# Binding a mixed helix and loop surface on an archaeal M67 peptidase

A surface that combines exposed hydrocarbon with charged side chains poses an awkward problem: a binder has to cover the nonpolar groups while compensating the polar ones for the water they lose. The target here, an archaeal M67 family peptidase, presented such a surface, with a helix bearing both isoleucines and acidic residues near a loop containing a tryptophan. The effects described below come from a structural model, so both structures and outcomes are plausible predictions that have not been checked by measurement.

Target sequence: MRVSGKLVKKMVEHAREKAEEEEVCGIILGKNNRALMVMRATNTSENPEYIYSMSARDIIRASDTAEELGYEVIGFYHSHPCGSPVPSGIDVARATWDGAYYIILNLKGNIKAWRWQENKKRFSEEKLIIE

Starting minibinder, 93 residues: MRVDLEALAREAIRIARRRYPGEIVVESVEVNEEEGYVEVYLLVDDEPRVVLARYNLRFETLTLFFAIEIGGGYQIFGRTRLHRSPAEIFRLQ

A model of the two together, with the target as the first chain:
């Protein structure tokens, strides 16, 4: 997965605004394996310290924006404020978008990319190229 | 009205059946010309699964969002986008 340093900075800034209190989340727009834009989403989880959840409205709005720009929704990002950039058991249990890119980051700026494989019910680590 | 809503709903059901072969029922249709969309809400087998078929009136594209009803809302977990090549099917003369 390819992502600009500018987009990485936007995701880190989003995570730092909630600091250690909440996971943040957002939607990644782009083409194929290249991230071109990120959109913040509201974490609607009842337990936002440990779990993220996105509203249908945020996802639908991102899909409309992608269409206007000639992009696609290619993935999502979320933060582990006090953890590693590795999918949790909850992340595995809740993931459903086959072939989507998942960027996980922490407040120290550690960041990794993953792909969800619906047929295997697992994430595979994806090479993250920051350009 | 520029869109044949019955044809749109039939096409939405046909595509949703590729993923969900069970019974699919149209719950409602919303037309919003000001914001430029038509939405068809589909229920699948009386389970918490729903399909939101959203037709963009400007780009003439049909997108199906696959969702689960949770806690009085919907959680979208996937989508499929359809090219507008069927636009003639949806337009009224």
């Amino acid at each position: 997965m390819r992502v600009s340093g500018k987009l990485v900075k936007k995701m880190v800034e989003h995570a730092r605004e909630k600091a250690e209190e909440e996971e943040v989340c957002g939607i990644i727009l782009g083409k194929n394996n290249r991230a071109l834009m990120v959109m913040r989403a509201t974490n609607t989880s009842e337990n936002p310290e440990y779990i993220y959840s996105m509203s249908a409205r945020d996802i639908i709005r991102a899909s409309d924006t992608a269409e206007e720009l000639g992009y696609e929704v290619i993935g999502f990002y979320h933060s582990h404020p006090c953890g590693s950039p590795v999918p949790s058991g909850i992340d595995v249990a809740r993931a459903t978008w086959d072939g989507a890119y998942y960027i996980i980051l922490n407040l120290k700026g550690n960041i990794k990319a993953w792909r969800w494989q619906e047929n295997k019910k697992r994430f595979s680590e994806e090479k993250l190229i920051i350009e | 009205m520029r869109v044949d809503l019955e044809a749109l709903a039939r096409e939405a059901i046909r595509i949703a059946r590729r993923r969900y072969p069970g019974e699919i029922v149209v719950e409602s249709v919303e037309v919003n010309e000001e914001e430029g969309y038509v939405e068809v809400y589909l229920l699948v087998d009386d389970e918490p699964r729903v399909v939101l078929a959203r037709y963009n009136l400007r780009f003439e594209t049909l997108t199906l969002f696959f969702a689960i009803e949770i806690g009085g809302g919907y959680q979208i977990f996937g989508r499929t986008r359809l090219h507008r090549s069927p636009a003639e099917i949806f337009r009224l003369q």

The binder initially met the target mainly through its third, fourth and fifth β-strands. Each candidate was made from the running best, at first the starting design, and was compared with it.

## The strands facing the helix and the tryptophan loop

The first candidate carried R81N, in the binder's fifth strand. Arg81 had formed a salt bridge with target Glu72, rested against Glu67 and hydrogen-bonded to both the side chain and the backbone of Ser63. Computed binding went down, and the model could not place the binder with confidence. Asparagine, shorter and uncharged, probably could not replace arginine at this acidic end of the helix.

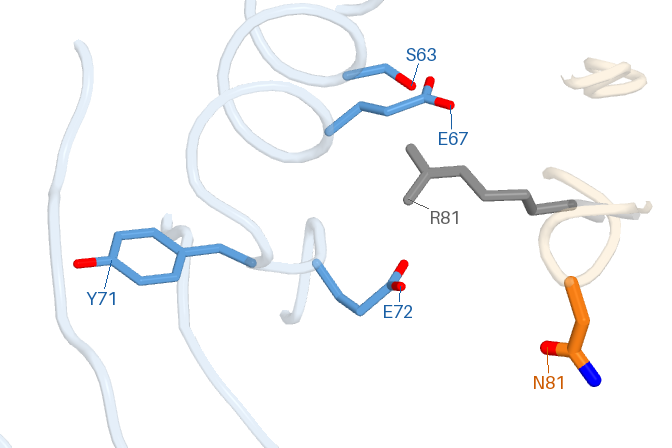
R81N laid onto the earlier pose near target Ser63, Glu67 and Glu72, with the old side chain in gray, the new one in orange and target residues in blue. Throughout, dashed lines are the polar contacts of just the one model drawn; the description keeps to bonds found in a majority of the models.

G78K put a lysine on the same strand, where glycine had only grazed target Trp97. The mutation was predicted to destabilize the complex severely. No reliable binding geometry emerged, but a long, charged side chain may have been hard to accommodate so near the indole ring.

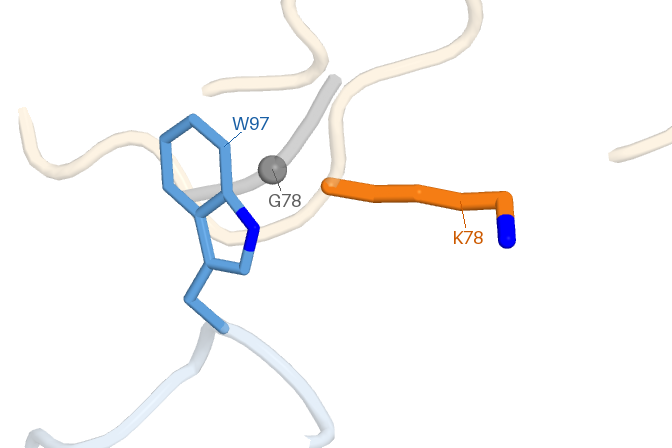
G78K beside target Trp97.

F65Q and I76K were tested together. Binder Phe65, on the fourth strand, had lain against target Ile60 and Ser63, while Ile76, on the fifth, had nestled among Ala56, Ile59, Ile60 and Trp97. The calculation strongly disfavored the pair and gave no dependable pose. Setting an amide and a charge against this largely nonpolar patch was probably costly, although the share due to each mutation was unknown.

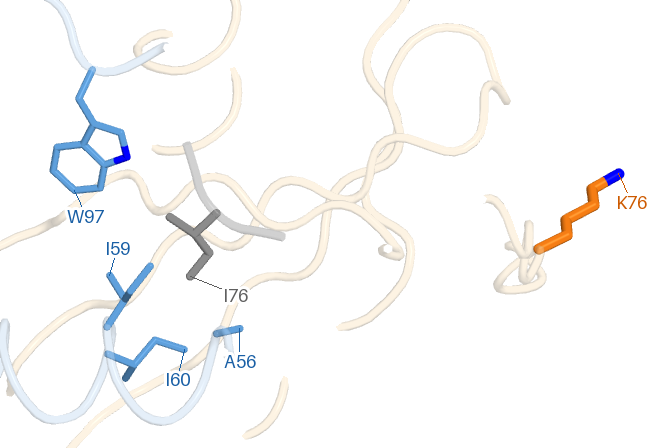
I76K laid onto the earlier pose, with target Ala56, Ile59, Ile60 and Trp97.

The next candidate combined Y74F and F77L in the fifth strand. Tyr74 had made only glancing contact with target Ala56; Phe77 had leaned on target Thr96 and hydrogen-bonded through its backbone to Thr96 and Trp97. Predicted binding improved, and this candidate became the running best. Phe74 and Leu77 kept their predecessors' contacts, while binder Leu52 lost its contact with target Ile60. The contacts did not explain the gain, and neither mutation could be credited alone.

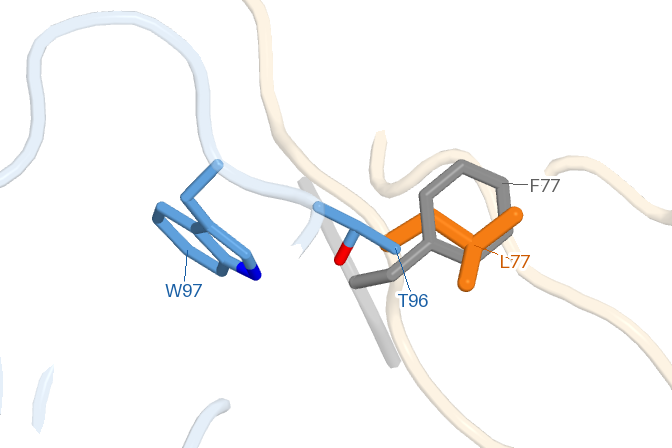
F77L with target Thr96 and Trp97.

F74H and I76L then altered the ring that skimmed target Ala56 and the isoleucine seated among Ala56, Ile59, Ile60 and Trp97. A large predicted loss followed, with the binder's position left uncertain. Histidine is more polar than phenylalanine, and leucine lacks the β-branching that suits isoleucine to a strand, so either change, or both, could have been responsible.

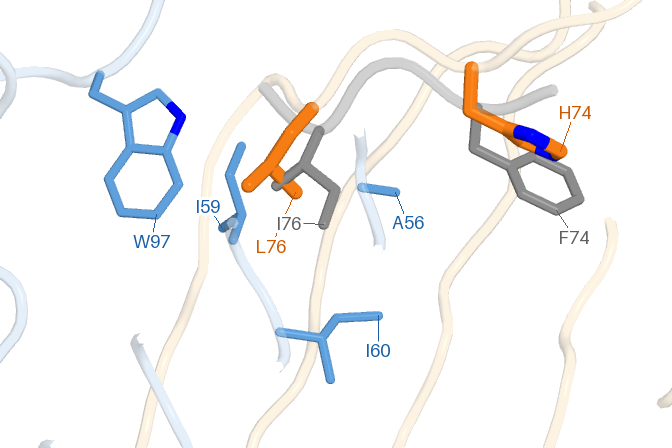
I76L and F74H laid onto the earlier pose, with target Ala56, Ile59, Ile60 and Trp97.

Further along the strand, L77K was paired with R79P. Leu77 had contacted target Thr96 and bonded through its backbone to Thr96 and Trp97. Arg79 had formed a salt bridge with target Glu72, donated a hydrogen bond to the Val73 backbone and lain against Trp97. Computed binding fell sharply, and no trustworthy pose was found. Proline removes both the positive charge and a backbone NH, and it probably distorted the strand, though the lysine may also have contributed.

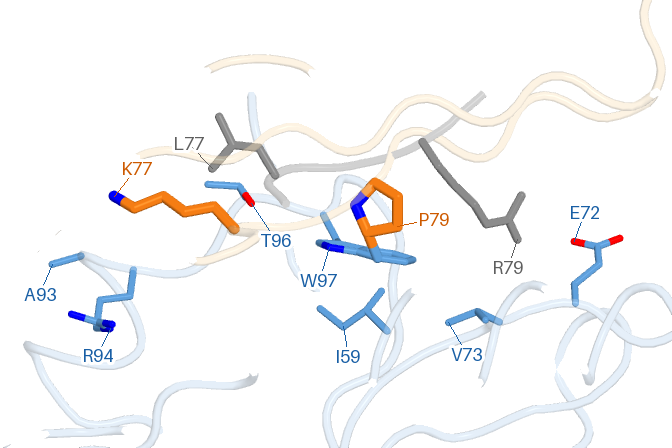
L77K and R79P with nearby target residues, including Glu72, Val73, Thr96 and Trp97.

F74S changed only the binder phenylalanine that lightly touched target Ala56. This candidate was strongly disfavored by the calculation, and the model settled on no convincing arrangement. So slight a contact hardly accounted for so large an effect, but the result suggested that position 74 needed bulk or nonpolar character that serine lacked.

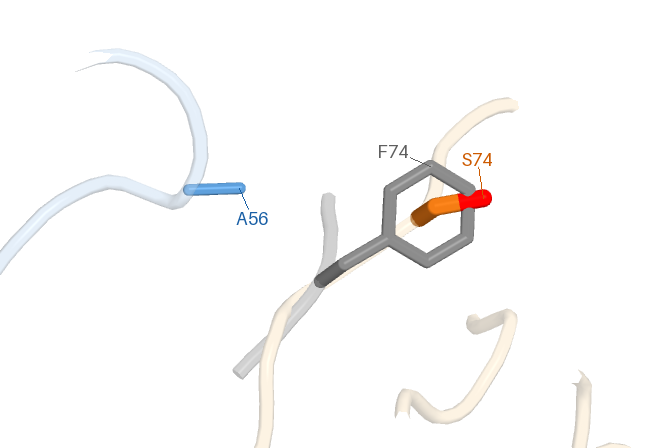
F74S beside target Ala56.

## Across the sheet, from the second strand to the fifth

Y37F removed the hydroxyl from a second-strand tyrosine that had no persistent contact with the target. Predicted binding was essentially unchanged, and the running best kept Tyr37. Phenylalanine made no lasting contact either, so the hydroxyl presumably mattered little in this pose.

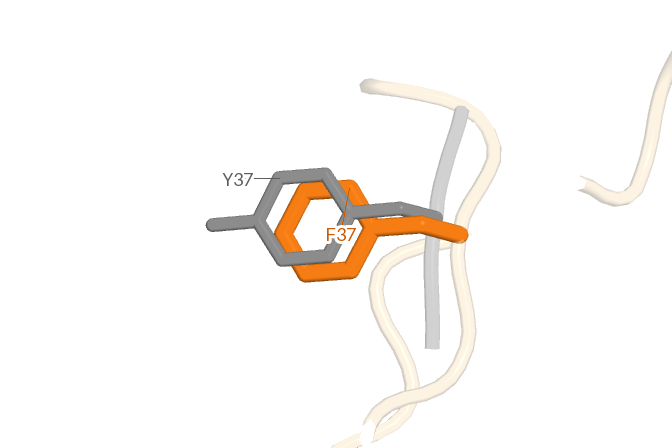
Y37F, with no target residue close enough to be drawn.

Another candidate joined F65N to R79D. Binder Phe65 had covered target Ile60 and Ser63, and Arg79 had engaged Glu72, Val73 and Trp97. Together the mutations were predicted to destabilize the complex greatly, and the binder could not be placed reliably. Aspartate would probably be repelled by Glu72, and asparagine would cover Ile60 poorly, but the two effects were not separated.

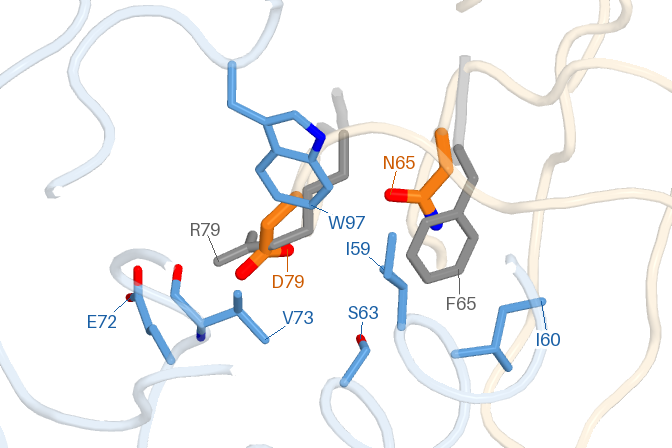
R79D and F65N laid onto the earlier pose, with target residues including Ile60, Ser63, Glu72 and Trp97.

F74Q and L77M replaced the binder residues lying at the fringe of target Ala56 and against Thr96, respectively. The result was a predicted loss. Gln74 only brushed target Met54 and Ala56. Met77 still lay on Thr96 and bonded to the Trp97 backbone, but the hydrogen bond to Thr96 was gone, as was the contact between binder Ile76 and target Ile60. A cost for polarity at position 74 would agree with the serine and histidine candidates, although the methionine might have shared the blame.

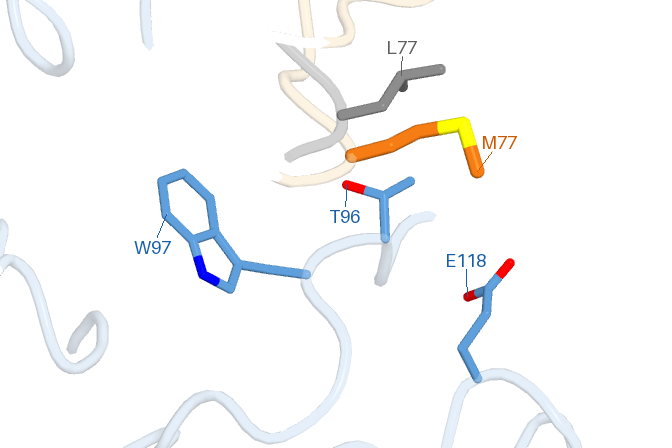
L77M with target Thr96, Trp97 and Glu118.

F65Y added a hydroxyl to the fourth-strand ring that rested on target Ile60 and Ser63. Predicted binding was reduced. Tyr65 stayed against Ile60 and formed a hydrogen bond with Ser63, but binder Ile76 parted from Ile60 and binder Arg79 lost its bond to the Val73 backbone. Accommodating the hydroxyl apparently disturbed neighboring interactions by more than the new bond repaid.

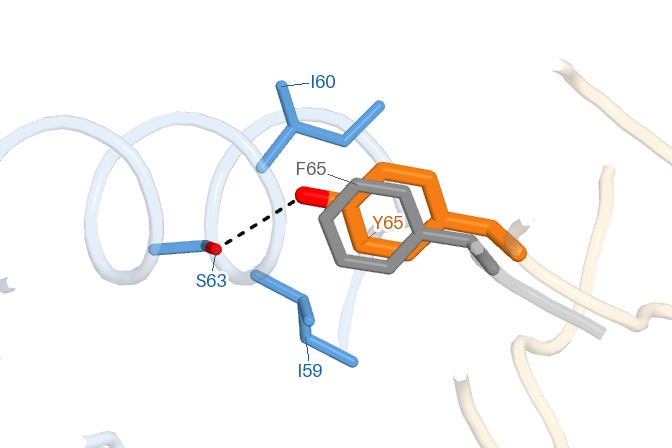
F65Y with target Ile59, Ile60 and Ser63.

With F74M, a flexible thioether replaced the binder ring that had scarcely reached target Ala56. Computed binding went up, and Met74 joined Leu77 in the running best. The methionine now sat firmly against Ala56. Its unbranched, nonpolar chain probably fitted this surface more closely than a rigid ring, without the desolvation cost of serine, glutamine or histidine.

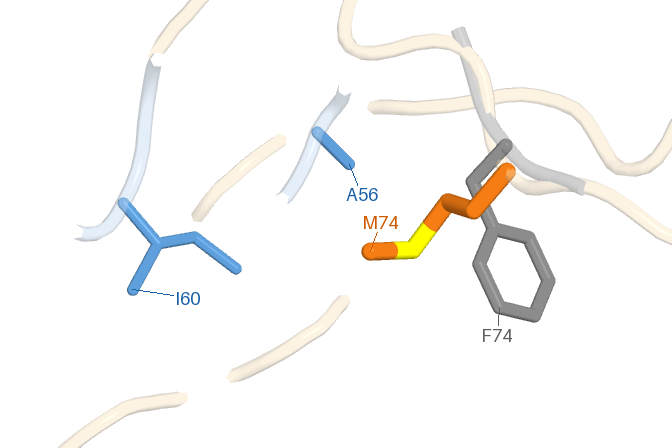
F74M with target Ala56 and Ile60.

## The fifth strand and the loop leading into it

Q75F exchanged a fifth-strand glutamine that was in marginal contact with target Arg94. The calculation disfavored it. Phe75 found no stable partner on the target. Although an aromatic ring can stack on arginine, this one apparently did not, and the polar amide seemed better suited to the position.

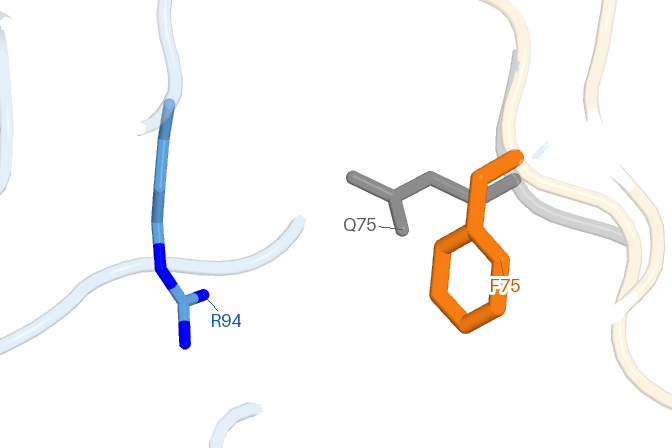
Q75F near target Arg94.

G71D introduced a carboxylate into the loop between the fourth and fifth strands, where glycine had made no sustained contact with the target. The predicted gain was large, and the candidate became the running best. Asp71 formed a salt bridge with target Arg94 and settled against Ser45. The binder also shifted, so that its Glu35 lay against target Arg57 and formed salt bridges with Arg57 and Arg61. In exchange, binder Ile76 left Ala56 and Ile60, and Leu77 lost its backbone bond to Thr96. The benefit probably reflected the new charge pairing across the shifted interface as well as the local bridge.

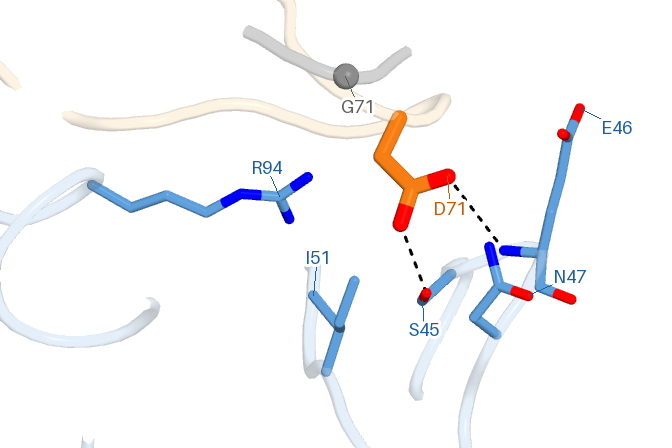
G71D with the old binder laid onto the new pose, near target residues including Ser45, Glu46 and Arg94.

Q75F was then tested in this new background, where binder Gln75 lay closely against target Arg94. Predicted binding was greatly reduced. Phe75 merely grazed target Ser53. Although binder Leu77 regained its backbone bond to Thr96, Glu35 lost its bridge to target Arg61, and binder Tyr37, which by now had joined the interface, lost its packing and hydrogen bond with target Arg57. Phenylalanine thus failed to engage Arg94 in either background, and it may have cost more here because glutamine had a closer contact to lose.

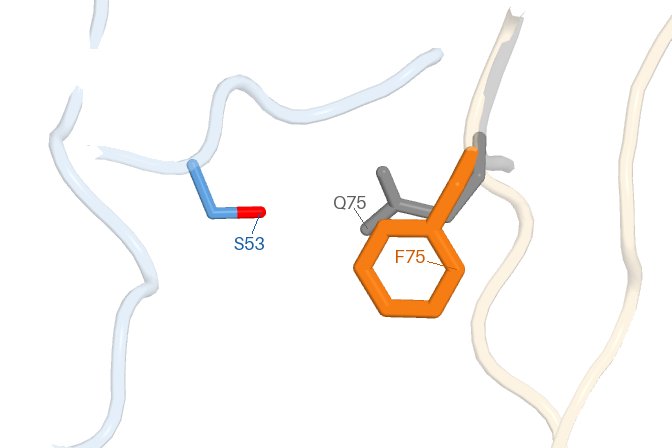
Q75F with the old binder laid onto the new pose, beside target Ser53.

D71T substituted a neutral threonine for the loop aspartate that touched target Ser45 and paired with Arg94. Computed binding dropped steeply. Thr71 had no consistent contact, and the pose shifted again. Binder Glu35 lost its interactions with target Arg57 and Arg61, while binder Ile76 returned to Ala56 and Ile60 and Leu77 recovered its bond to Thr96. Since neither glycine nor threonine supported the Glu35 bridges, the carboxylate at position 71 probably held the binder in the orientation that allowed them.

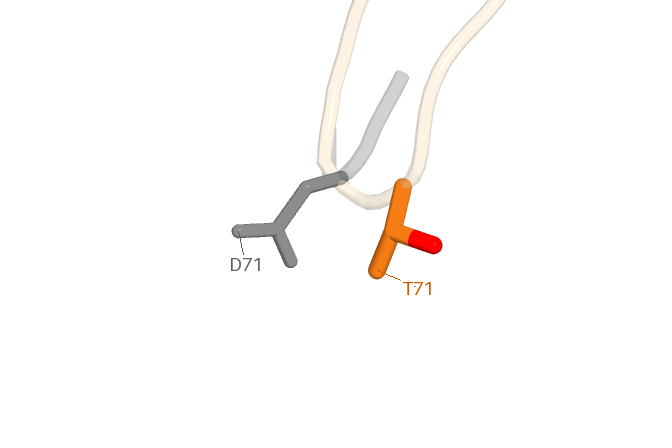
D71T with the old binder laid onto the new pose and no target residue close enough to be drawn.

## The interface as a whole

The best design overall was the candidate produced by G71D. It differed from the start by G71D, Y74M and F77L, had far better predicted binding, and formed an interface that was modelled with confidence.

Final sequence: MRVDLEALAREAIRIARRRYPGEIVVESVEVNEEEGYVEVYLLVDDEPRVVLARYNLRFETLTLFFAIEIDGGMQILGRTRLHRSPAEIFRLQ

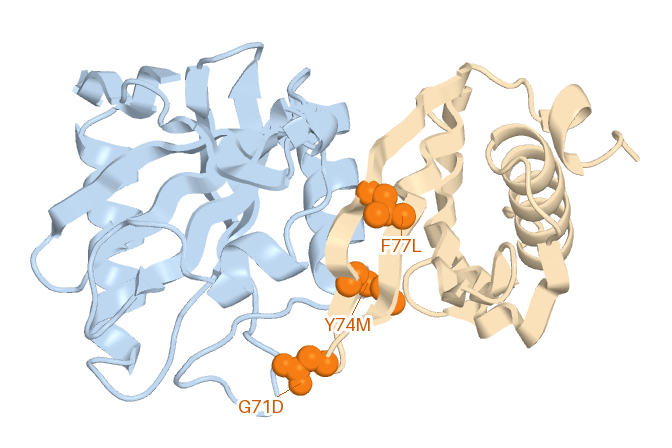
The final complex, with the target in pale blue, the binder in pale orange and the side chains that differ from the start as orange spheres.

The predictions favored a nonpolar center, with binder Phe65 over target Ile59, Ile60 and Ser63, Ile76 against target Ile59, Phe76 and Trp97, and a flexible Met74 on target Ala56 and Ile59. Leucine was accepted at binder position 77, beside target Thr96, though its own contribution was never isolated. The binder backbone between Ile70 and Ile76 added hydrogen bonds to target Thr44, Ser53, Met54, Thr96 and Trp97.

Around this center, the calculation favored complementary charges. Binder Arg54, Arg58, Arg79 and Arg81 met the acidic stretch formed by target Asp64, Glu67, Glu68 and Glu72. On the basic side, binder Asp71 paired with target Arg94, which Gln75 also contacted, and binder Glu35 paired with target Arg57 and Arg61.

The predictions argued against small or polar residues at binder position 74, a hydroxyl on Phe65, phenylalanine at 75, lysine in place of Gly78, and loss of the charge at 71 or 81. Replacements of Ile76 and Arg79 were also disfavored, although they were tested only alongside other mutations. Overall, the model preferred a closely fitted hydrocarbon center, flanked by arginines toward the target's acids and carboxylates toward its arginines.